# Designing a minibinder against HigB

The target is the mRNA interferase HigB from Shigella flexneri.

Target sequence: MHLITQKALKDAAEKYPQHKTELVALGNTIAKGYFKKPESLKAVFPSLDNFKYLDKHYVFNVGGNELRVVAMVFFESQKCYIREVMTHKEYDFFTAVHRTKGKK

Starting binder sequence: NLLKRIVRRIVRTLKRIVRRIVNKAKRILKRLLARVKRKAGGKPSKKQRKLMDLITSMEEHLAYLYADAMTALGKIEIKLAKKIDAIESQ

Folding the sequences together gives this model.
């Protein structure tokens, strides 16, 4: 899968050196693999979740629960856009930004 | 609070405008891709494959820009609401 961009993960690895090995491994696994559909990606990354507020968005866990990697994935073209690498606190805010107050 | 309601209304309107523009552009790109695929007949030339790849890349970038715009508008709404609260608590 084409990773767009690897710079985002490299910058995160510098910012969070305690998670560098896992961030590099995440990027390499995505770049080297072919993932036909979301289920194929979840088979390799069991903690993978959909981000329910934005279409085609997925969340990877890194460092157990410490980092969230939000990506936009196009399975047909085999492209993965890394949007943000966040702490769990930053991810909670990101979720709140996109949450709608619908029927409640 | 009147100011928060005005901010919410402006952001909601901007989100609707962005969604409308993006959806219109998506439809145009989808029709263009279908037309190129139809002319190719199943064995596209090198030039036709490049054109199909370009249109697909444009659709993907458009979807990325939509997501980025929605994130930015949501952040602006929350940031302004917090500033209003801080001013009114003085």
């Amino acid at each position: 899968m084409h990773l767009i961009t690897q710079k985002a993960l490299k910058d995160a690895a510098e910012k969070y050196p305690q998670h560098k090995t896992e961030l590099v491994a995440l990027g390499n696994t995505i770049a080297k693999g072919y993932f036909k559909k979301p289920e194929s990606l979840k088979a390799v990354f069991p903690s993978l979740d959909n981000f329910k507020y934005l279409d085609k968005h997925y969340v990877f866990n890194v460092g157990g629960n410490e980092l969230r990697v939000v990506a936009m994935v196009f399975f047909e073209s085999q492209k993965c856009y890394i949007r943000e690498v966040m702490t769990h606190k930053e991810y909670d805010f990101f979720t709140a930004v996109h949450r709608t107050k619908g029927k409640k | 609070n009147l100011l928060k309601r005005i901010v919410r209304r402006i952001v909601r309107t901007l989100k609707r405008i962005v969604r409308r523009i993006v959806n219109k552009a998506k439809r145009i790109l989808k029709r263009l891709l279908a037309r190129v695929k139809r002319k190719a007949g199943g064995k596209p030339s090198k030039k036709q494959r490049k054109l199909m790849d370009l249109i697909t890349s444009m659709e993907e970038h458009l979807a990325y820009l939509y997501a980025d715009a929605m994130t930015a508008l949501g952040k602006i709404e929350i940031k302004l609401a917090k500033k209003i609260d801080a001013i009114e608590s003085q």

All structures and outcomes here are computed predictions, and none has been checked by experiment.

## The binder's second helix

Problem: Binder T56, on the second helix, makes no steady contact with the target. What does T56I do?

Solution: Predicted affinity increases, and this design becomes the template, the best so far, on which further mutations are made. I56 has no steady target contact either, although binder K75 now rests against target F93. Any effect is presumably indirect.

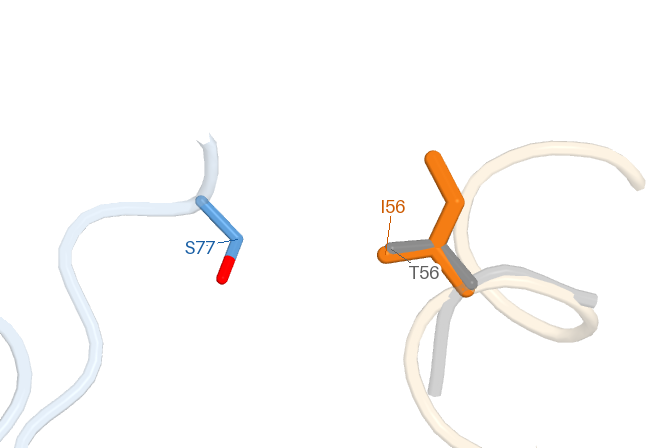
T56I is shown with target S77, with the old side chain gray, the new one orange and the target residue blue. Here and below, any dashes link polar atoms that lie close in one sampled model; the text follows the consensus of the predictions, so the two can differ.

Problem: Binder E60 touches target F74, hydrogen-bonds to S77 and forms a salt bridge with K79. Binder T71 hydrogen-bonds to target R83 and H98 and touches F94. Binder G74 grazes target V97, while binder R16 has no steady partner. How does R16Y+E60F+T71S+G74L fare?

Solution: Predicted binding is far weaker, and the template stays. The binder can no longer be placed reliably on the target. Lost polar bonds at 60 or added bulk at 74 could contribute, but no mutation is isolated.

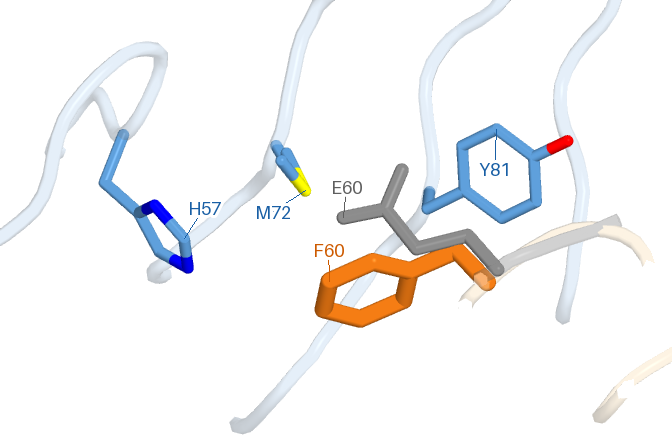
E60F is shown with target H57, M72 and Y81, with the old binder laid onto the new pose.

Problem: Binder A63 brushes target M72 and F74, binder D68 pairs with target R83, and binder I78 lies against target F93 and V97. Binder T71 meets target R83, F94 and H98. What follows from A63M+D68Y+T71F+I78T?

Solution: Predicted affinity falls sharply, and the set is discarded. No trustworthy complex emerges. One plausible cause is that bulky rings replace the small polar partners of target R83, though the other mutations may also matter.

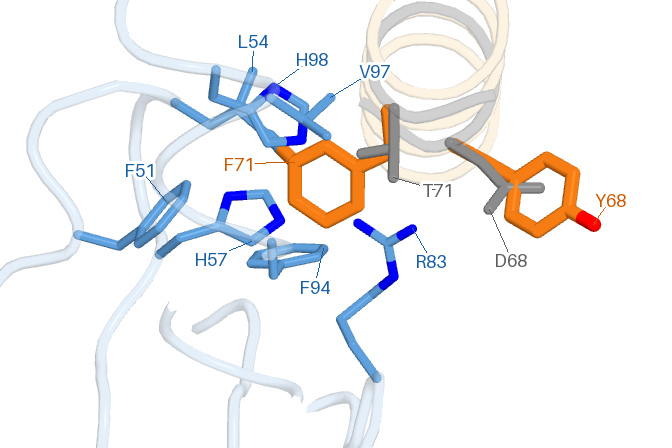
T71F+D68Y is shown with target residues including H57, R83, F94 and H98.

## Around the target's C-terminal helix

Problem: Binder R19, on the first helix, has no steady target contact, and binder G74 only just reaches target V97. What is the effect of R19K+G74D?

Solution: The pair is predicted to be damaging and is dropped. Binder K19 remains without a partner, while D74 presses against target V97 and K101. Binder E77 gains a salt bridge to target K101, but binder K75 leaves target F93. A carboxylate may be poorly suited to the space beside a nonpolar valine.

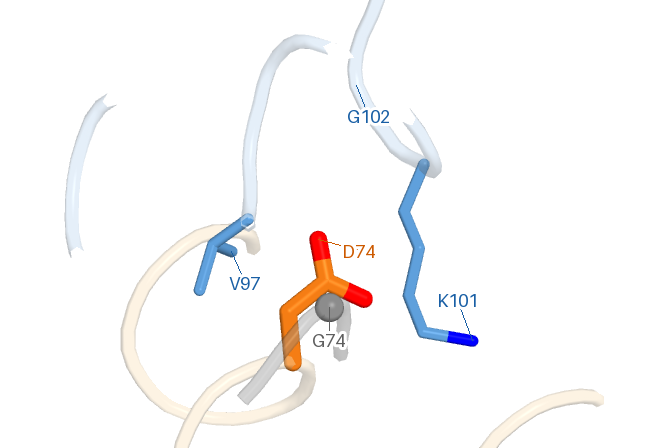
G74D is shown with target V97, K101 and G102.

Problem: Binder R16 sits on the first helix without a lasting target contact. Does reversing its charge with R16D matter?

Solution: Predicted affinity is essentially unchanged, so the template keeps arginine. D16 also lacks a steady partner, which probably explains the tolerance. Binder R12 and K15 come near the like charges of target K103 and K101, at no evident net cost.

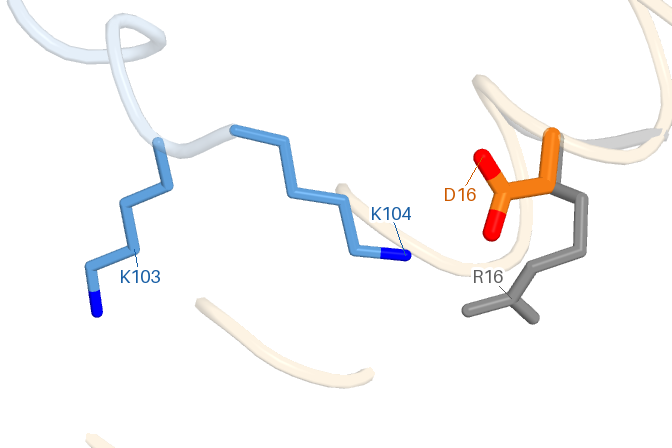
R16D is shown with target K103 and K104.

Problem: Binder K75 lies across target F93 and V97, and binder R12 has no steady contact. How does R12Q+K75L compare with the template?

Solution: It is probably inferior by the score and is not kept. Binder L75 holds target F93 but loses V97, and binder Q12 skims target T100 and K103. Binder T71 also slips off target F94. Lysine's long chain may span this surface better than branched leucine does.

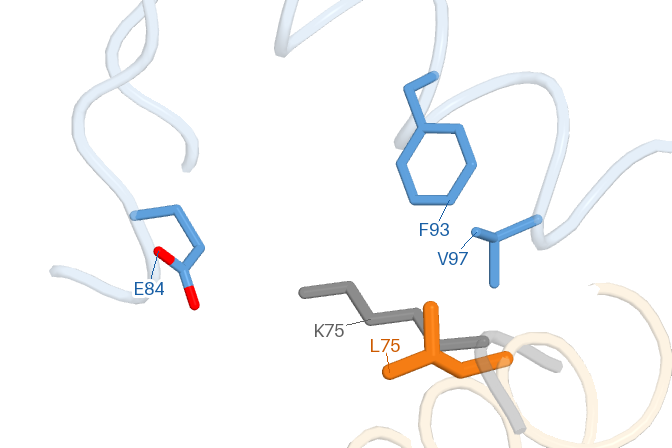
K75L is shown with target E84, F93 and V97.

## The target's strands and neighbouring helix

Problem: Binder Y64 rests on target Y81 and R83, and binder K75 on target F93 and V97. What happens with Y64E+K75Y?

Solution: Predicted affinity decreases greatly, leaving the template in place. The binding arrangement becomes too uncertain to read contacts from. Removing the ring that covers the target strand is a reasonable suspect, but its effect cannot be separated from that of K75Y.

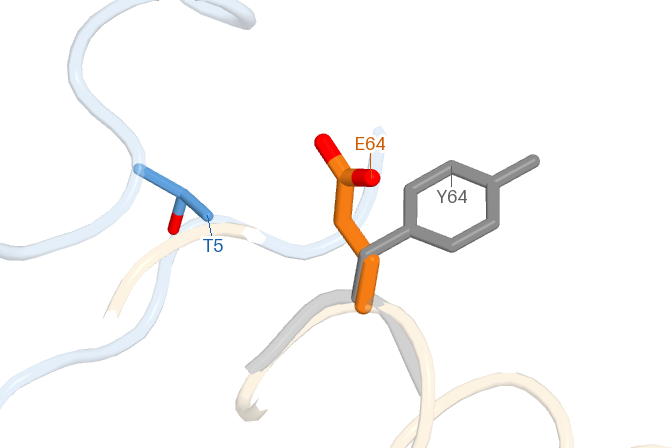
Y64E is shown with target T5, with the old binder laid onto the new pose.

Problem: Binder L14 and I87 have no steady target contacts. Binder E60 engages target F74, S77 and K79, while binder T71 engages target R83, F94 and H98. What does L14I+E60D+T71V+I87L do?

Solution: Predicted binding is much weaker, and none of these mutations is retained. Binder I14 and L87 stay out of contact, and D60 preserves the glutamate's interactions. Binder V71 touches target F94 and H98 but makes no hydrogen bonds. Valine resembles threonine in shape yet lacks its hydroxyl, making that loss a likely, though unproven, cause.

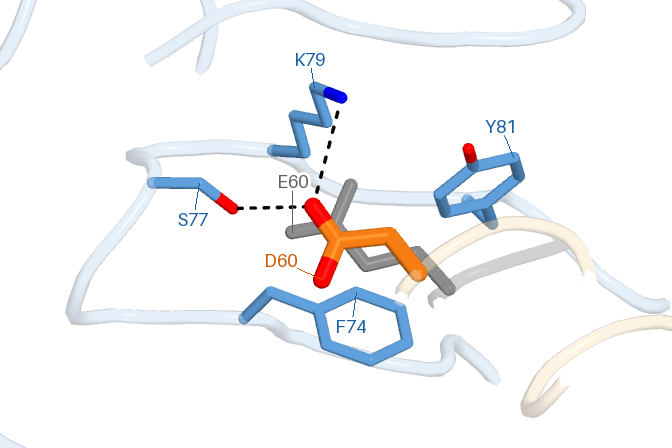
E60D is shown with target F74, S77, K79 and Y81.

Problem: Binder I78 sits against F93 and V97 on the target's helix. How does I78M fare?

Solution: The mutation is predicted to be tolerated, with no clear gain, and is not adopted. Methionine keeps these contacts and also reaches target A96 and T100. However, binder T71 loses its bond to target R83 and its contact with F94, and binder K75 leaves target F93. The gains and losses may cancel.

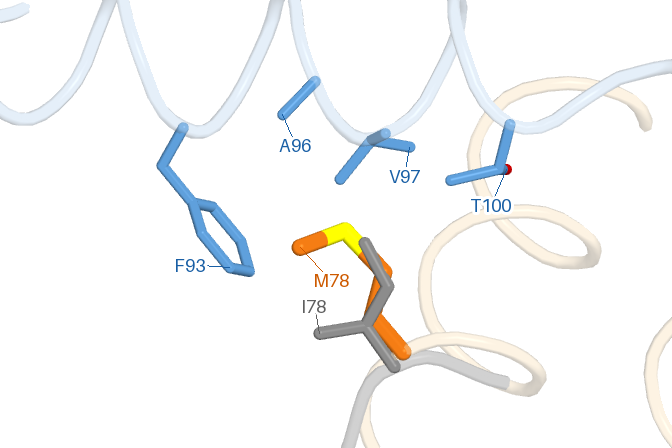
I78M is shown with target F93, A96, V97 and T100.

Problem: Binder A67 makes only glancing contact with target H57 and R83, and binder I78 meets target F93 and V97. What is the result of A67E+I78F?

Solution: Predicted affinity rises, and both mutations enter the template. Binder E67 lies against target H57 and M72 and makes a backbone hydrogen bond with R83. Binder F78 covers the same partners as isoleucine did. Glutamate may fill space that alanine leaves empty, and a ring may suit the nonpolar patch, but the trial cannot divide the credit.

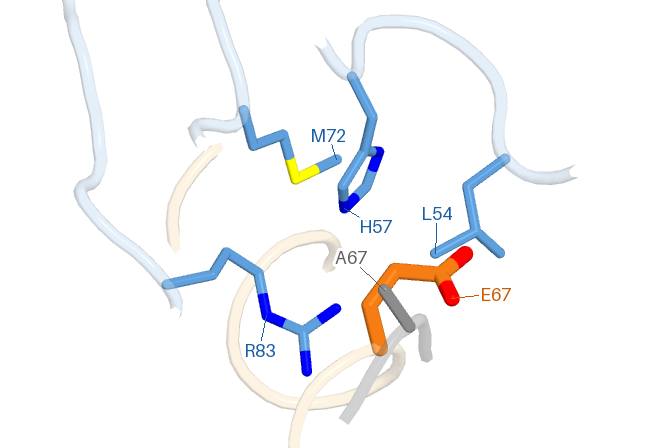
A67E is shown with target L54, H57, M72 and R83.

Problem: Binder Y64 now touches target T5, Y81 and R83, and binder D68 forms a salt bridge with that arginine. Binder K43, in a loop, and L80 have no steady target contacts. How does K43G+Y64F+D68Q+L80A compare?

Solution: The set is predicted to be slightly advantageous and becomes the template. Binder F64 still covers target Y81 and R83, while binder Q68 hydrogen-bonds to the arginine and lies along it. Binder H61 gains a backbone hydrogen bond with target Y81, and binder G43 and A80 remain out of contact. Apparently a neutral polar partner can stand in for the salt bridge, though the source of the small gain is unresolved.

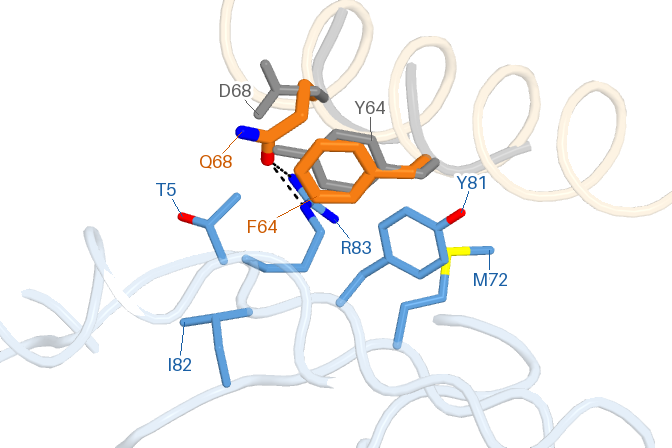
Y64F+D68Q is shown with target T5, M72, Y81, I82 and R83.

Problem: Binder E60 touches target F74 and Y81 and has polar links to S77 and K79. Binder E67 meets target H57, M72 and R83. What does E60V+E67W bring?

Solution: Predicted binding is weaker, so both glutamates stay. Binder V60 still packs against the target but loses the hydrogen bond and salt bridge, and binder S57 loses its bond to target K79. Binder W67 keeps the old contacts and adds target L54 and H98. The wider coverage seemingly fails to repay the lost polar bonds, or the large ring itself fits poorly.

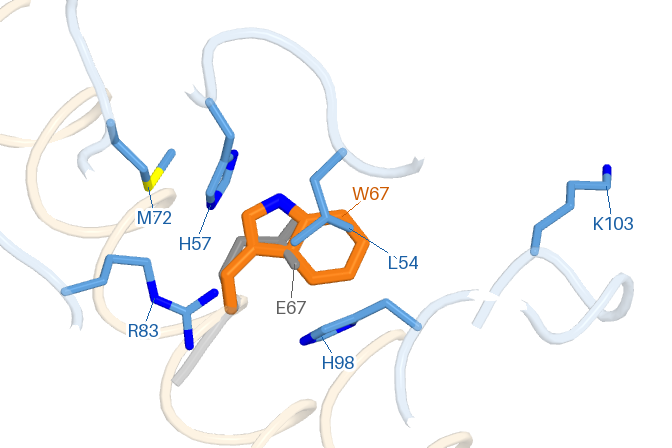
E67W is shown with target residues including L54, H57, M72, R83 and H98.

## Near target V97 and Y81

Problem: Binder G74, with no side chain, scarcely meets target V97. What does G74I do on its own?

Solution: Predicted affinity decreases, and glycine stays. Isoleucine does settle against target V97, but binder T71 loses its hydrogen bond to target H98, binder E67 leaves target H57, and binder H61 loses its backbone bond with target Y81. A bulky side chain here may nudge the helix out of position, which would also fit the trials containing G74L and G74D.

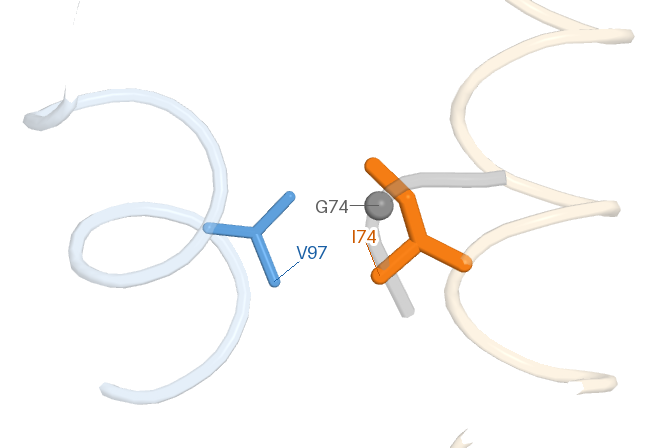
G74I is shown with target V97.

Problem: Binder H61 leans on target Y81 and shares a backbone hydrogen bond with it. Binder F78 covers target F93 and V97. How does H61F+F78Y fare?

Solution: The design is about level by the score, and the template stands. Binder F61 only brushes target Y81, and binder Y78 keeps target F93 but not V97. New contacts may compensate, as binder E67 forms a salt bridge with target K104 and binder M70 reaches target K101.

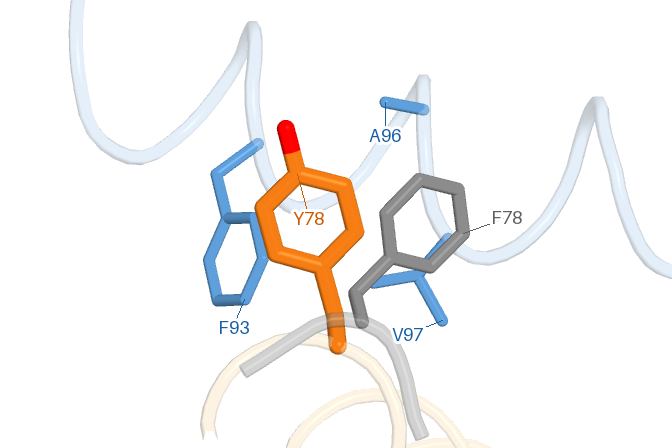
F78Y is shown with target F93, A96 and V97.

Problem: Binder H61 still has its packing and backbone bond with target Y81. What is the effect of H61M alone?

Solution: Predicted affinity holds roughly steady, and histidine is retained. Methionine lies against target Y81 without the hydrogen bond. Together with the phenylalanine variant, this suggests that the bond is dispensable.

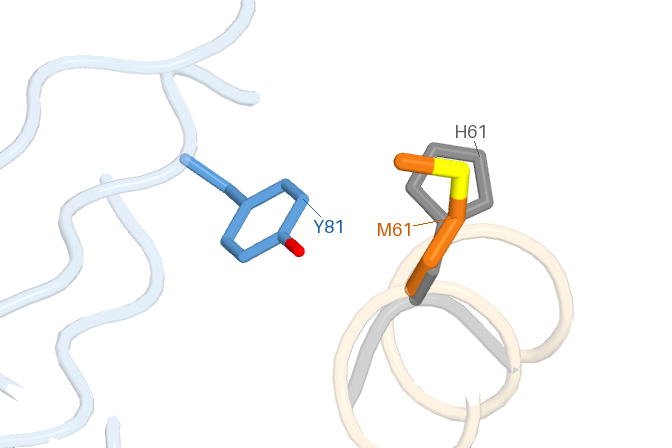
H61M is shown with target Y81.

## Around target R83

Problem: Binder H61 contacts target Y81, and binder F64 covers target Y81 and R83. Binder T71 bonds to target R83 and H98 and nestles against F94 and H98, while binder A80 has no steady partner. What happens with H61Y+F64Y+T71S+A80L?

Solution: The combination is inferior by the score and is set aside. Binder Y61 touches target Y81, binder Y64 adds target T5, and binder L80 stays out of contact. Binder S71 preserves the hydrogen bonds but loses the packing. Threonine's methyl group may therefore matter, although the accompanying mutations prevent a firm conclusion.

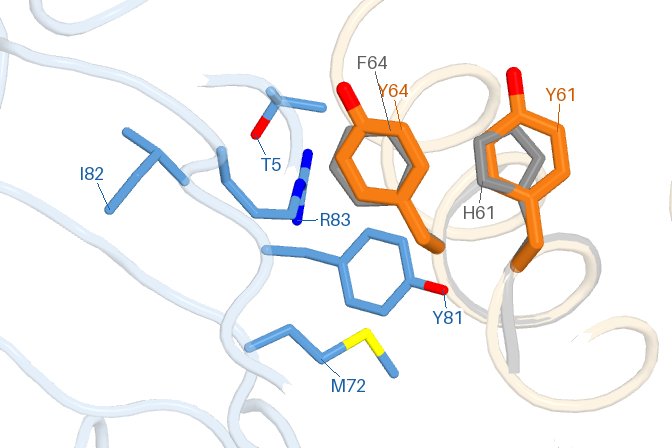
F64Y+H61Y is shown with target T5, M72, Y81, I82 and R83.

Problem: Binder F64 lies over target Y81 and R83. Binder E67 touches target H57 and M72 and has a backbone bond with R83. How does F64W+E67N compare?

Solution: Predicted affinity falls, and neither mutation is kept. Binder W64 adds target M72 and a hydrogen bond to the backbone of I82, while binder N67 keeps the glutamate's partners. These contacts do not explain the decline. Repulsion might contribute, since binder K15 and R19 approach target K101 and K104.

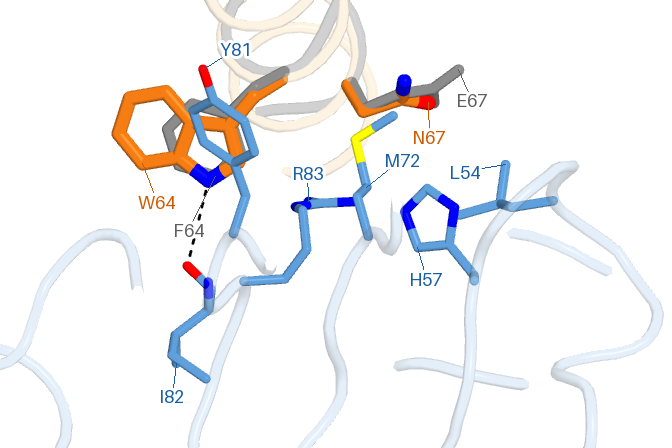
E67N+F64W is shown with target residues including H57, M72, Y81, I82 and R83.

Problem: Binder F64 rests on target Y81 and R83. Binder T71 combines hydrogen bonds to target R83 and H98 with packing against F94 and H98. What does F64Y+T71V do?

Solution: The pair is predicted to be severely damaging and is rejected. Binder Y64 adds target T5 and M72, whereas binder V71 loses the hydrogen bonds and merely skims its neighbours. Because earlier templates accommodate tyrosine at 64, the missing hydroxyl at 71 is the likelier cause, although T71V is never tested alone.

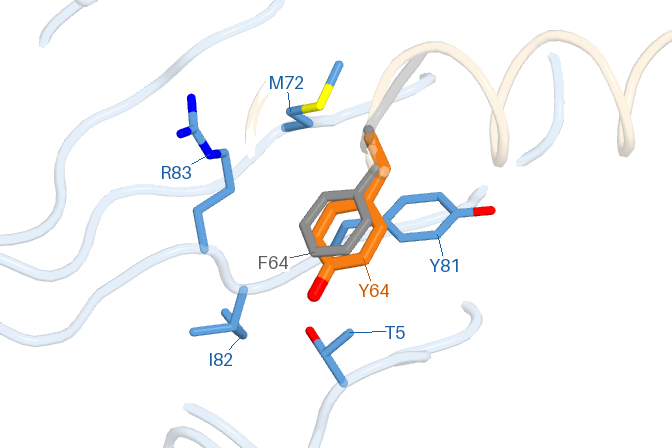
F64Y is shown with target T5, M72, Y81, I82 and R83.

## The whole interface

The best design carries K43G+T56I+Y64F+A67E+D68Q+I78F+L80A. Its predicted binding is far stronger than that of the starting binder, and its interface is modelled with confidence.

Final binder sequence: NLLKRIVRRIVRTLKRIVRRIVNKAKRILKRLLARVKRKAGGGPSKKQRKLMDLIISMEEHLAFLYEQAMTALGKIEFKAAKKIDAIESQ

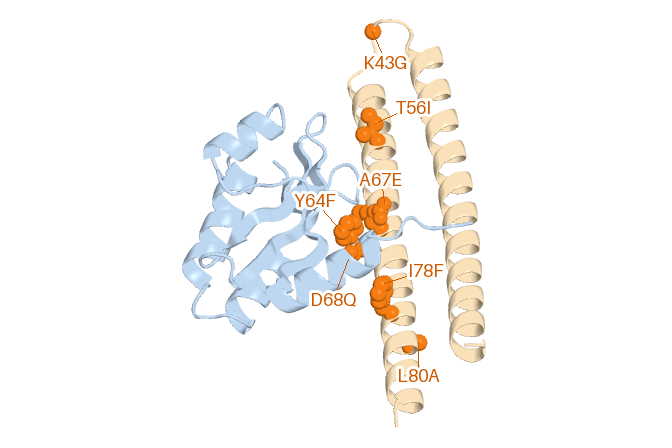
The final complex is shown with the target pale blue, the binder pale orange and the side chains that differ from the start as orange spheres.

The predictions favor a binder whose second helix spans HigB's strands and C-terminal helix. Along the strands, they favor glutamate at binder 60 for target S77 and K79, and phenylalanine at binder 64 over target Y81 and R83, with tyrosine also workable. Glutamate at binder 67 fits against target H57 and M72, and glutamine or aspartate at binder 68 gives target R83 a polar partner.

Toward the target's helix, they favor threonine at binder 71, which offers hydrogen bonds to target R83 and H98 as well as packing against F94. Every trial replacing it lowers predicted affinity, though always alongside other mutations. They also favor glycine at binder 74, probably lysine at 75 near target E84 and F93, and a sizeable nonpolar side chain at binder 78 for target F93 and V97. Isoleucine at binder 56 is predicted to help without a steady contact, while binder 16 and 61 appear tolerant.

The predictions argue against adding bulk at binder 74, removing the polar groups at 60 and 71, or replacing the ring at 64 with a charge. Neither trial with tryptophan at 64 or 67 improves predicted binding, so touching more of this target is not enough by itself.